# A nanobody against a cold-shock protein, side chain by side chain

Our target was a cold-shock protein from Arcobacteraceae: MSNRYNGTVKWFNNEKGFGFIQLEDGTKDIFVHYREVNNTGYERVSLDENQKVSFLIGNNEKGDFAQDVEKI

The starting nanobody, numbered sequentially along its chain: ELQLVESGGGLVQAGGSLTVSCAASGSISGMDSMGWSRQAPGKERELVAEIDSDGGTYYADTVKGRFTISRDNAKNTLYLQMNSLKPEDTAMYYCAALFIYWASKTDTEYWGQGTQVTVSG

Predicted complex (target, then binder):
Amino acid sequence: MSNRYNGTVKWFNNEKGFGFIQLEDGTKDIFVHYREVNNTGYERVSLDENQKVSFLIGNNEKGDFAQDVEKI
Amino acid sequence: ELQLVESGGGLVQAGGSLTVSCAASGSISGMDSMGWSRQAPGKERELVAEIDSDGGTYYADTVKGRFTISRDNAKNTLYLQMNSLKPEDTAMYYCAALFIYWASKTDTEYWGQGTQVTVSG
């Protein structure tokens, strides 16, 4: 089973479709793209500053990114 | 600084097809997203199509099924294939690229000067 993390949206730019989530433990900020926010996958879904979320973490050459993001 | 130059615009009959291209002065493989926006006279600029670094695409409802975005990282070129063109597609078409600096949580947008597409009939 994959581990889900909790965090709080630090900010999300609705026009550009990306933002950052602060991990609950405060250790780092995690990149999030609108396509990972679980609503429709292809629609421009928005997140609000201070929104509580749960998510999986993936990694690529730029760093960690949020996957399967759910509002909680 | 990355420069984007659009080409391929022109006059086309309704129902016709046109491909517009966007040539980049450097590598586009690292861009978090690239896309096409359009602006018709008297209207706000609107996002038409977008492709992200993983190949995921977005299309505005007004163009779904008619337009296809693609990019060729080897040629540093972004394309928009436009089929079944309508007079309401008449606009200046702009290429854009977004590079996100994850560590500083900042971004840079690059924009071209646009290429005019005019659909008559």

Every structure and change in binding described here was predicted, and none was measured.

## CDR3 and CDR2 at the target's strands and helix

Let's begin with W102I in the binder's CDR3, which left predicted binding essentially unchanged. Tryptophan had lain against target Phe20, Phe31, Asn60, Lys62, Gly63 and Phe65. Isoleucine kept only Phe20, Phe31 and Lys62, so the extra reach seemed dispensable. The starting design remained our template, the best design so far.

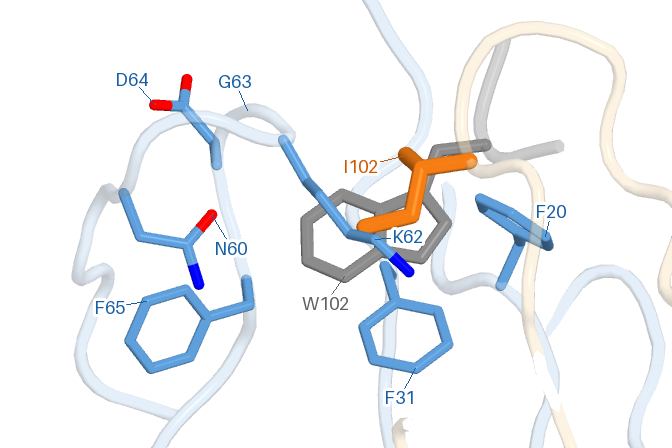
W102I beside target Phe20, Phe31, Lys62 and Phe65, with the old side chain gray, the new one orange and target residues blue. These views use one predicted model apiece and draw its polar contacts as dashes; only those that persist from model to model count as bonds in the text.

The double mutant D52Y/D107K came out far behind in the prediction. Binder Asp52 and Asp107 had formed salt bridges with target Arg35 and Lys16, respectively, and the mutant could not be placed reliably. A lysine facing Lys16 may have been repelled, but we cannot separate the two mutations.

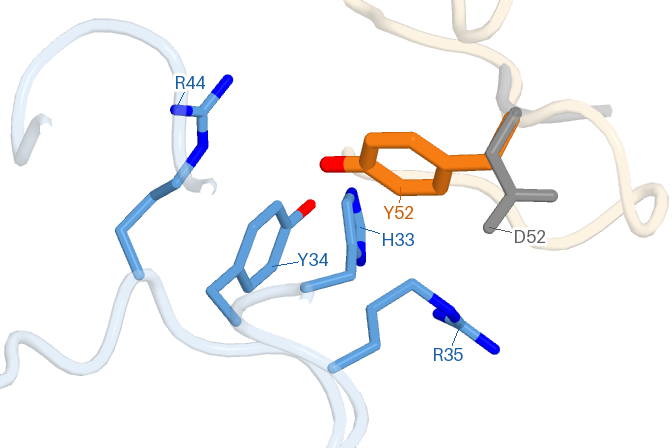
D52Y laid onto the template's pose, near target His33, Tyr34, Arg35 and Arg44.

With K105N, predicted binding was greatly reduced. The lysine had rested against target Trp11 and Phe20 and paired with Asp29, despite the positive charge of target Lys10 nearby. Short, neutral asparagine presumably could not replace those contacts, although its binding geometry was too uncertain to tell.

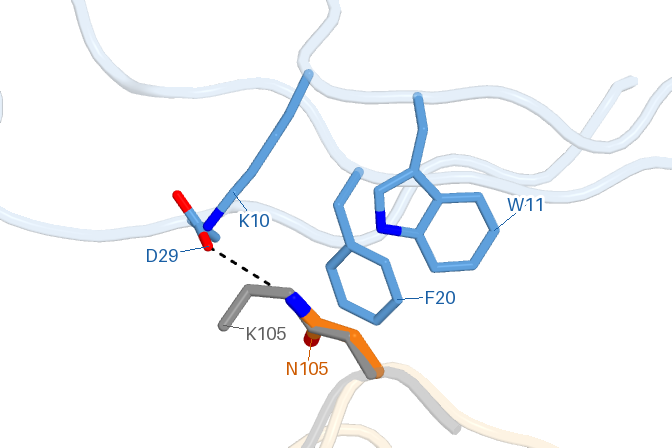
K105N with target Lys10, Trp11, Phe20 and Asp29.

W102I/K105E was superior by the score and became the template. Binder Ile102 sat as it had before. Glu105 formed a salt bridge with target Lys10 and a hydrogen bond to Trp11, though it lay near the like charge of target Asp29. Binder Thr57 also gained a backbone hydrogen bond to target Arg35, and binder Tyr58 met target Arg44. Since W102I alone had been neutral, the glutamate probably made the difference.

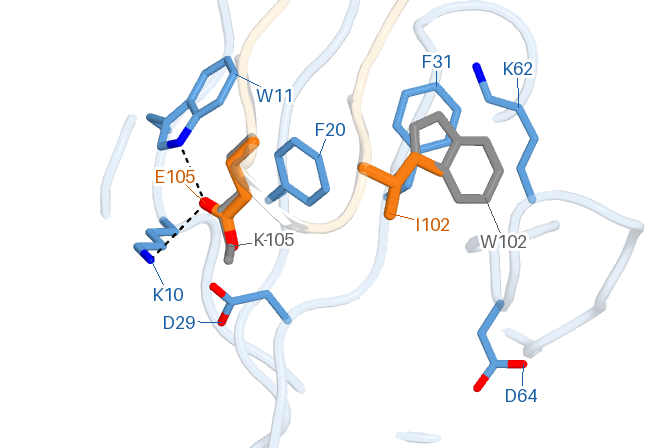
W102I/K105E among target Lys10, Trp11, Phe20, Asp29, Phe31 and Lys62.

## CDR1 and CDR2 near target His33, Arg35 and Lys62

Moving to CDR1, S33T came out level with the template and was set aside. Serine had made no lasting contact, and threonine only grazed target His33.

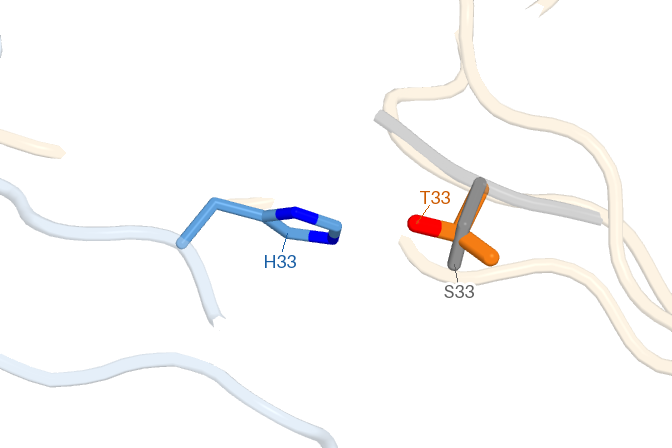
S33T beside target His33.

In CDR2, G56Y left the modelled interaction about as strong as before. Glycine had just brushed target Arg35, and the tyrosine leaned on it without evident benefit.

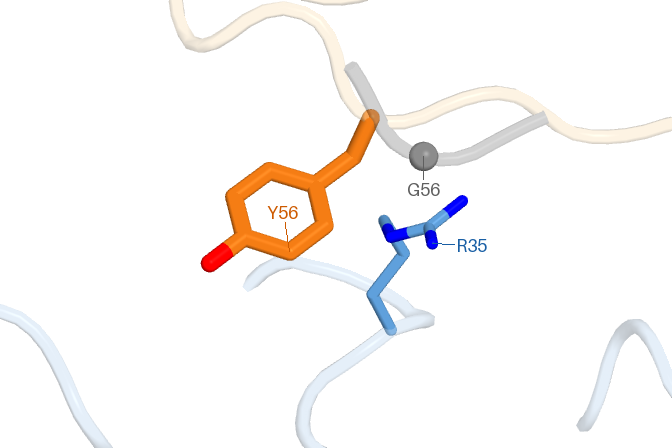
G56Y beside target Arg35.

What about an acid there? G56E also left predicted binding unchanged. Glutamate lay against target Arg35 without forming a salt bridge, and the template kept its glycine. Notice that adding a contact did not necessarily improve a design.

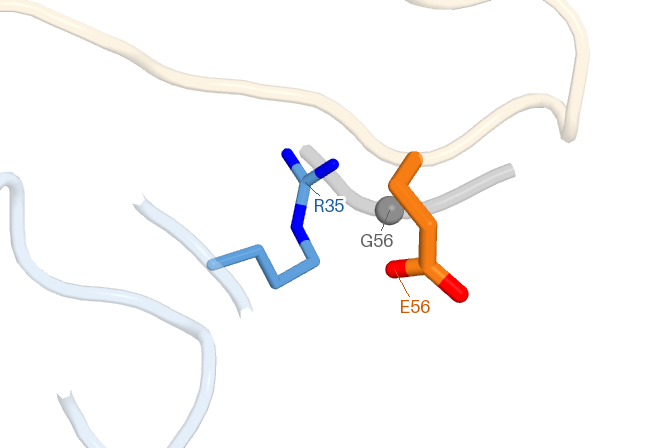
G56E beside target Arg35.

D32W was far inferior by the score. Binder Asp32 had made a salt bridge with target Lys62, and with tryptophan no dependable arrangement of the complex emerged. The lost charge, the added bulk or both could have been responsible.

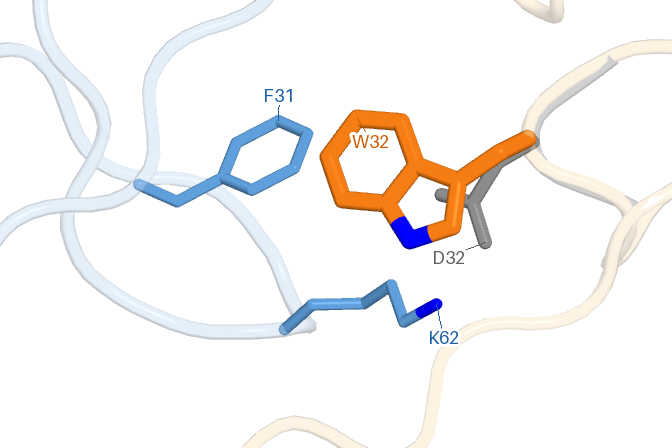
D32W laid onto the template's pose, near target Phe31 and Lys62.

With D52F, the modelled interaction got stronger, and this mutant became the template. Aspartate had paired with target Arg35, whereas phenylalanine spread across target His33, Tyr34 and Arg35. Meanwhile binder Asp54 took over the salt bridge. The design thus seemed to gain aromatic packing while keeping a charge partner for the arginine. That apparently outweighed losing the binder's Thr57 hydrogen bond and its Glu109 contact with target Lys16.

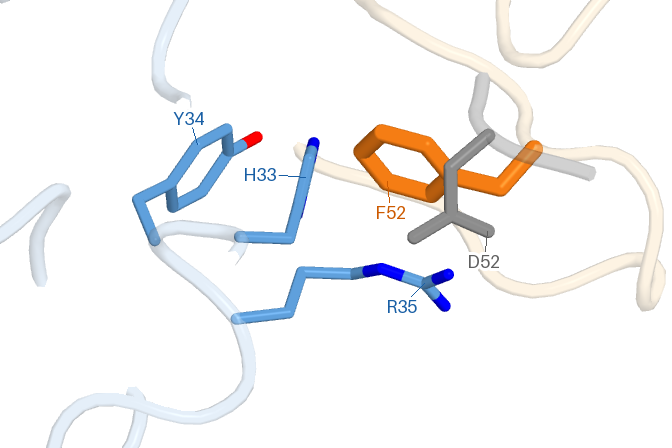
D52F with target His33, Tyr34 and Arg35.

## The aromatic patch and the flanking salt bridges

Back in CDR3, I100Y reduced predicted binding. Like isoleucine, tyrosine touched target Phe18 and Phe31 and made a backbone hydrogen bond to target Lys62, which binder Phe99 now reached as well. These contacts did not explain the decline.

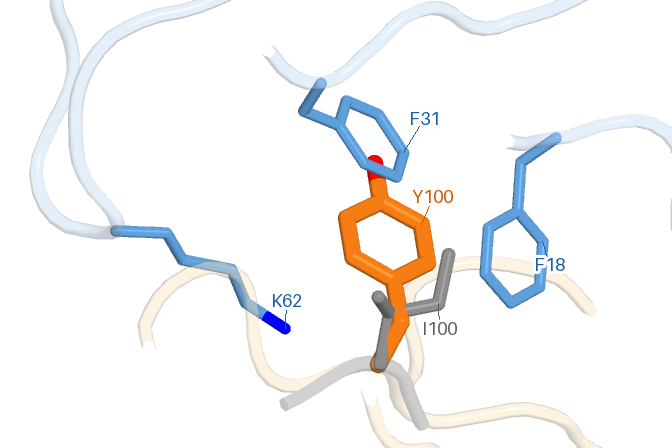
I100Y with target Phe18, Phe31 and Lys62.

D54E came out behind in the prediction. Both acids formed a salt bridge with target Arg35, so charge alone was evidently insufficient. Perhaps the longer, more flexible glutamate was costlier to hold in place.

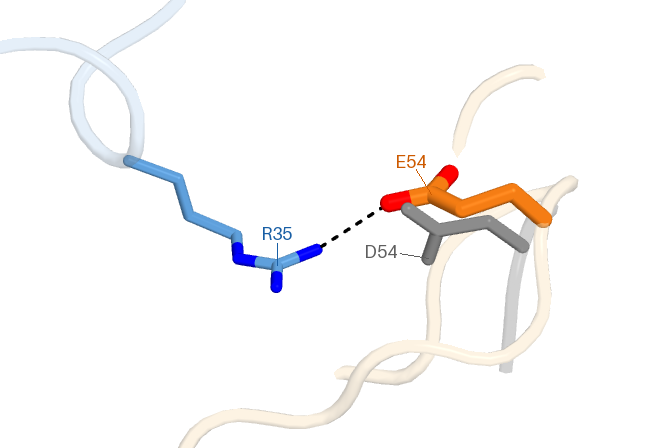
D54E beside target Arg35.

For L98V/I100L, the modelled interaction got much weaker. Binder Leu98 had pressed against target Phe18, and the shorter valine lost that contact. Leucine at position 100 kept all of isoleucine's partners. The gap at 98 was a plausible cause, but the altered branching at 100 could also have mattered.

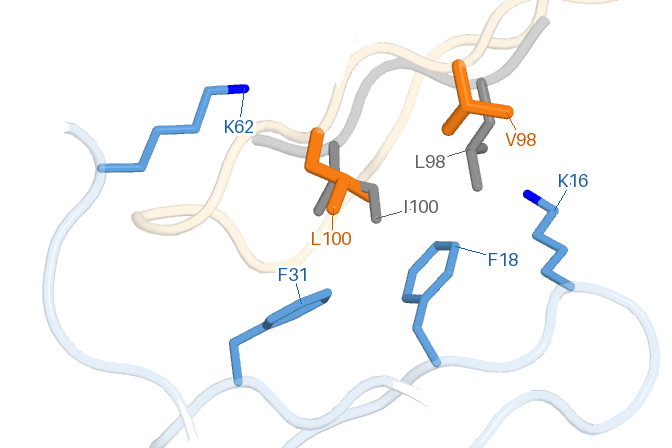
L98V/I100L among target Lys16, Phe18, Phe31 and Lys62.

D107E, too, was far inferior by the score. Glutamate, like aspartate, lay against target Lys16 and Phe18 and paired with the lysine's charge. Nothing in the contacts accounted for so large a drop, though the extra methylene may have strained the fit.

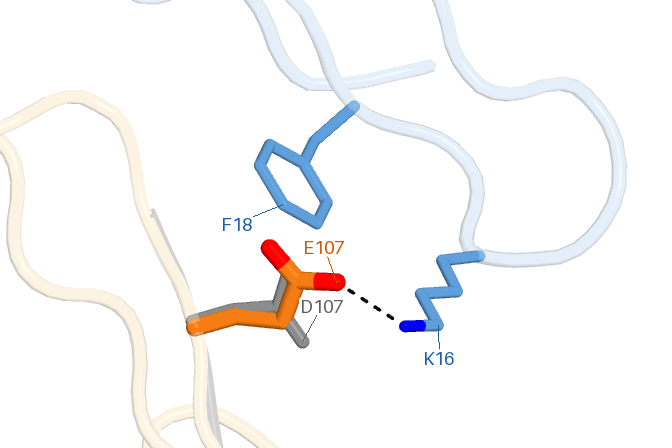
D107E with target Lys16 and Phe18.

## Around target His33 and Arg35

S33T, now made on the template containing Phe52, improved predicted binding and was carried forward. Threonine again only skimmed target His33, where serine had had no stable partner, but this time binder Leu98 also reached target Lys16. Because binder Phe52 touched the same histidine, the added methyl group may have found a snugger setting. The same mutation had been neutral earlier, so its value depended on the template.

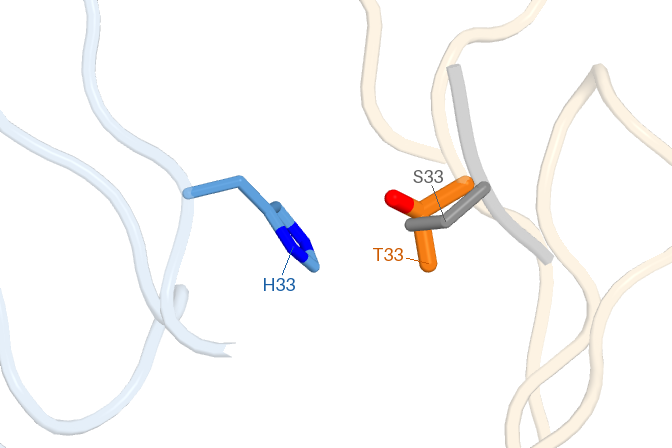
S33T next to target His33.

D54T fell far behind in the prediction. The aspartate's salt bridge with target Arg35 disappeared, and threonine held no consistent contact in its place. Taken with D54E, this suggested that the position needed both a negative charge and a short side chain.

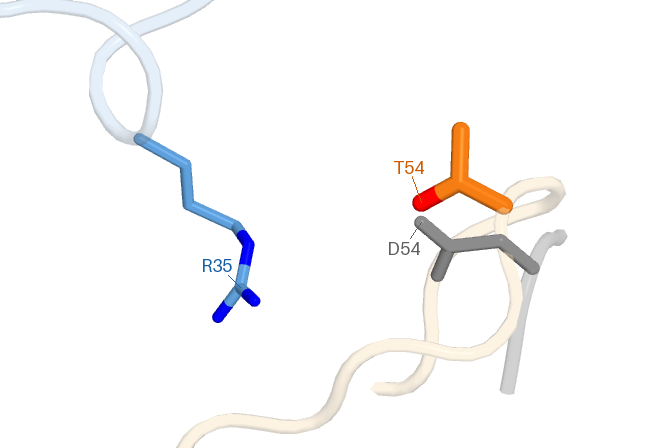
D54T beside target Arg35.

## Across the target's aromatic and charged surface

With I100F, the modelled interaction weakened. Phenylalanine retained isoleucine's contacts and added target His33, while binder Phe99 met target Lys62. However, binder Leu98 lost its hold on target Phe18. Recall that tyrosine had also been unfavorable here: a ring may have been too bulky for this spot.

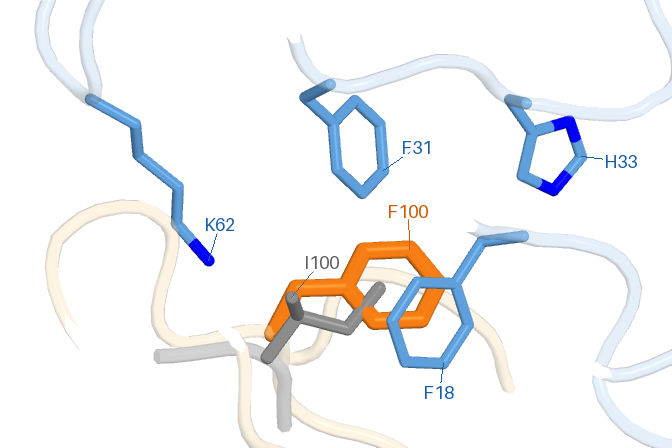
I100F with target Phe18, Phe31, His33 and Lys62.

E109D made no appreciable difference to predicted binding and was not kept. In this template, binder Glu109 rested against target Lys16, and aspartate turned that contact into a salt bridge. The lysine already had binder Asp107 as a partner, which may have limited the benefit.

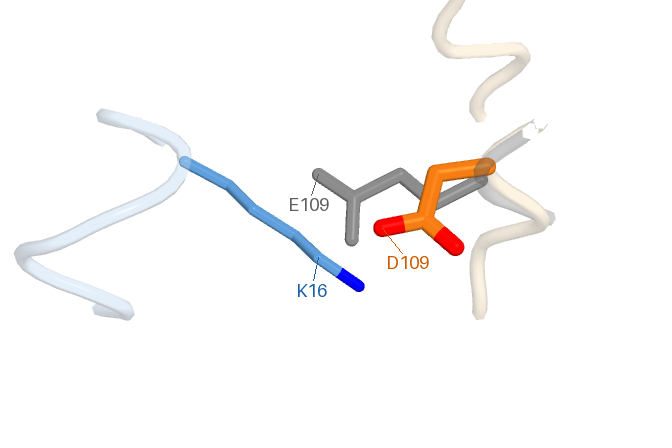
E109D beside target Lys16.

Predicted binding was sharply reduced by F52L/E105V. Leucine kept contact with target His33 and Arg35 but lost Tyr34, against which binder Glu50 now settled. Valine touched target Trp11 and Phe20, but could supply neither the hydrogen bond to Trp11 nor the salt bridge to target Lys10. Either mutation, or both, could have caused the drop.

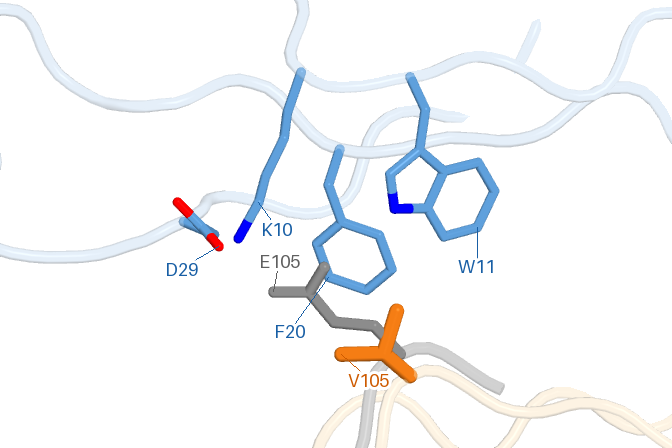
E105V with target Lys10, Trp11, Phe20 and Asp29.

## The interface as a whole

The best design carried S33T/D52F/W102I/K105E. It came out far ahead of the starting nanobody in the prediction, and its interface was modelled with confidence.

Its sequence: ELQLVESGGGLVQAGGSLTVSCAASGSISGMDTMGWSRQAPGKERELVAEIFSDGGTYYADTVKGRFTISRDNAKNTLYLQMNSLKPEDTAMYYCAALFIYIASETDTEYWGQGTQVTVSG

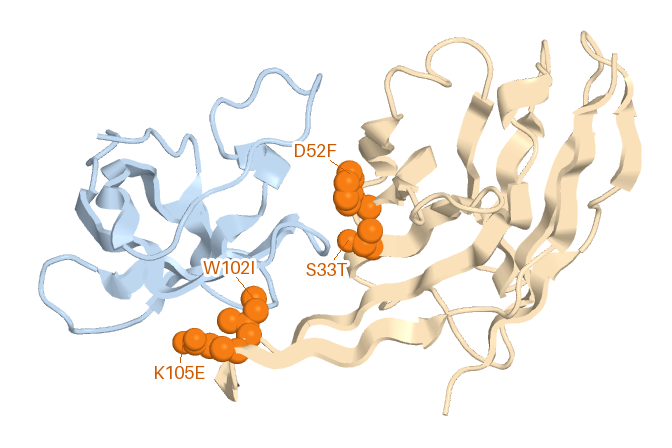
The final complex, with the target pale blue, the binder pale orange and the side chains of S33T/D52F/W102I/K105E as orange spheres.

So what did this target want from a binder? Over the target's Phe18, Phe20 and Phe31, the predictions favored medium-sized hydrophobic side chains: binder Leu98, Ile100 and Ile102, although tryptophan had served equally well at 102 in the starting design. Against target His33, Tyr34 and Arg35, they favored phenylalanine at binder position 52, with threonine at 33 once that ring was present.

Around this core, they favored acids facing the target's basic residues. Binder Asp32, Asp54, Glu105 and Asp107 paired with target Lys62, Arg35, Lys10 and Lys16, respectively. Binder Glu50, which was never mutated, paired with target Arg44 and hydrogen-bonded to target Tyr34. Binder positions 56 and 109 were indifferent to the mutations tried.

The predictions argued against aromatic rings at binder positions 32 and 100, asparagine at 105, and removing the charge at 54. They also cautioned against assuming that conservative mutations are safe: L98V/I100L preserved hydrophobicity, D54E and D107E preserved their salt bridges, and each reduced predicted binding.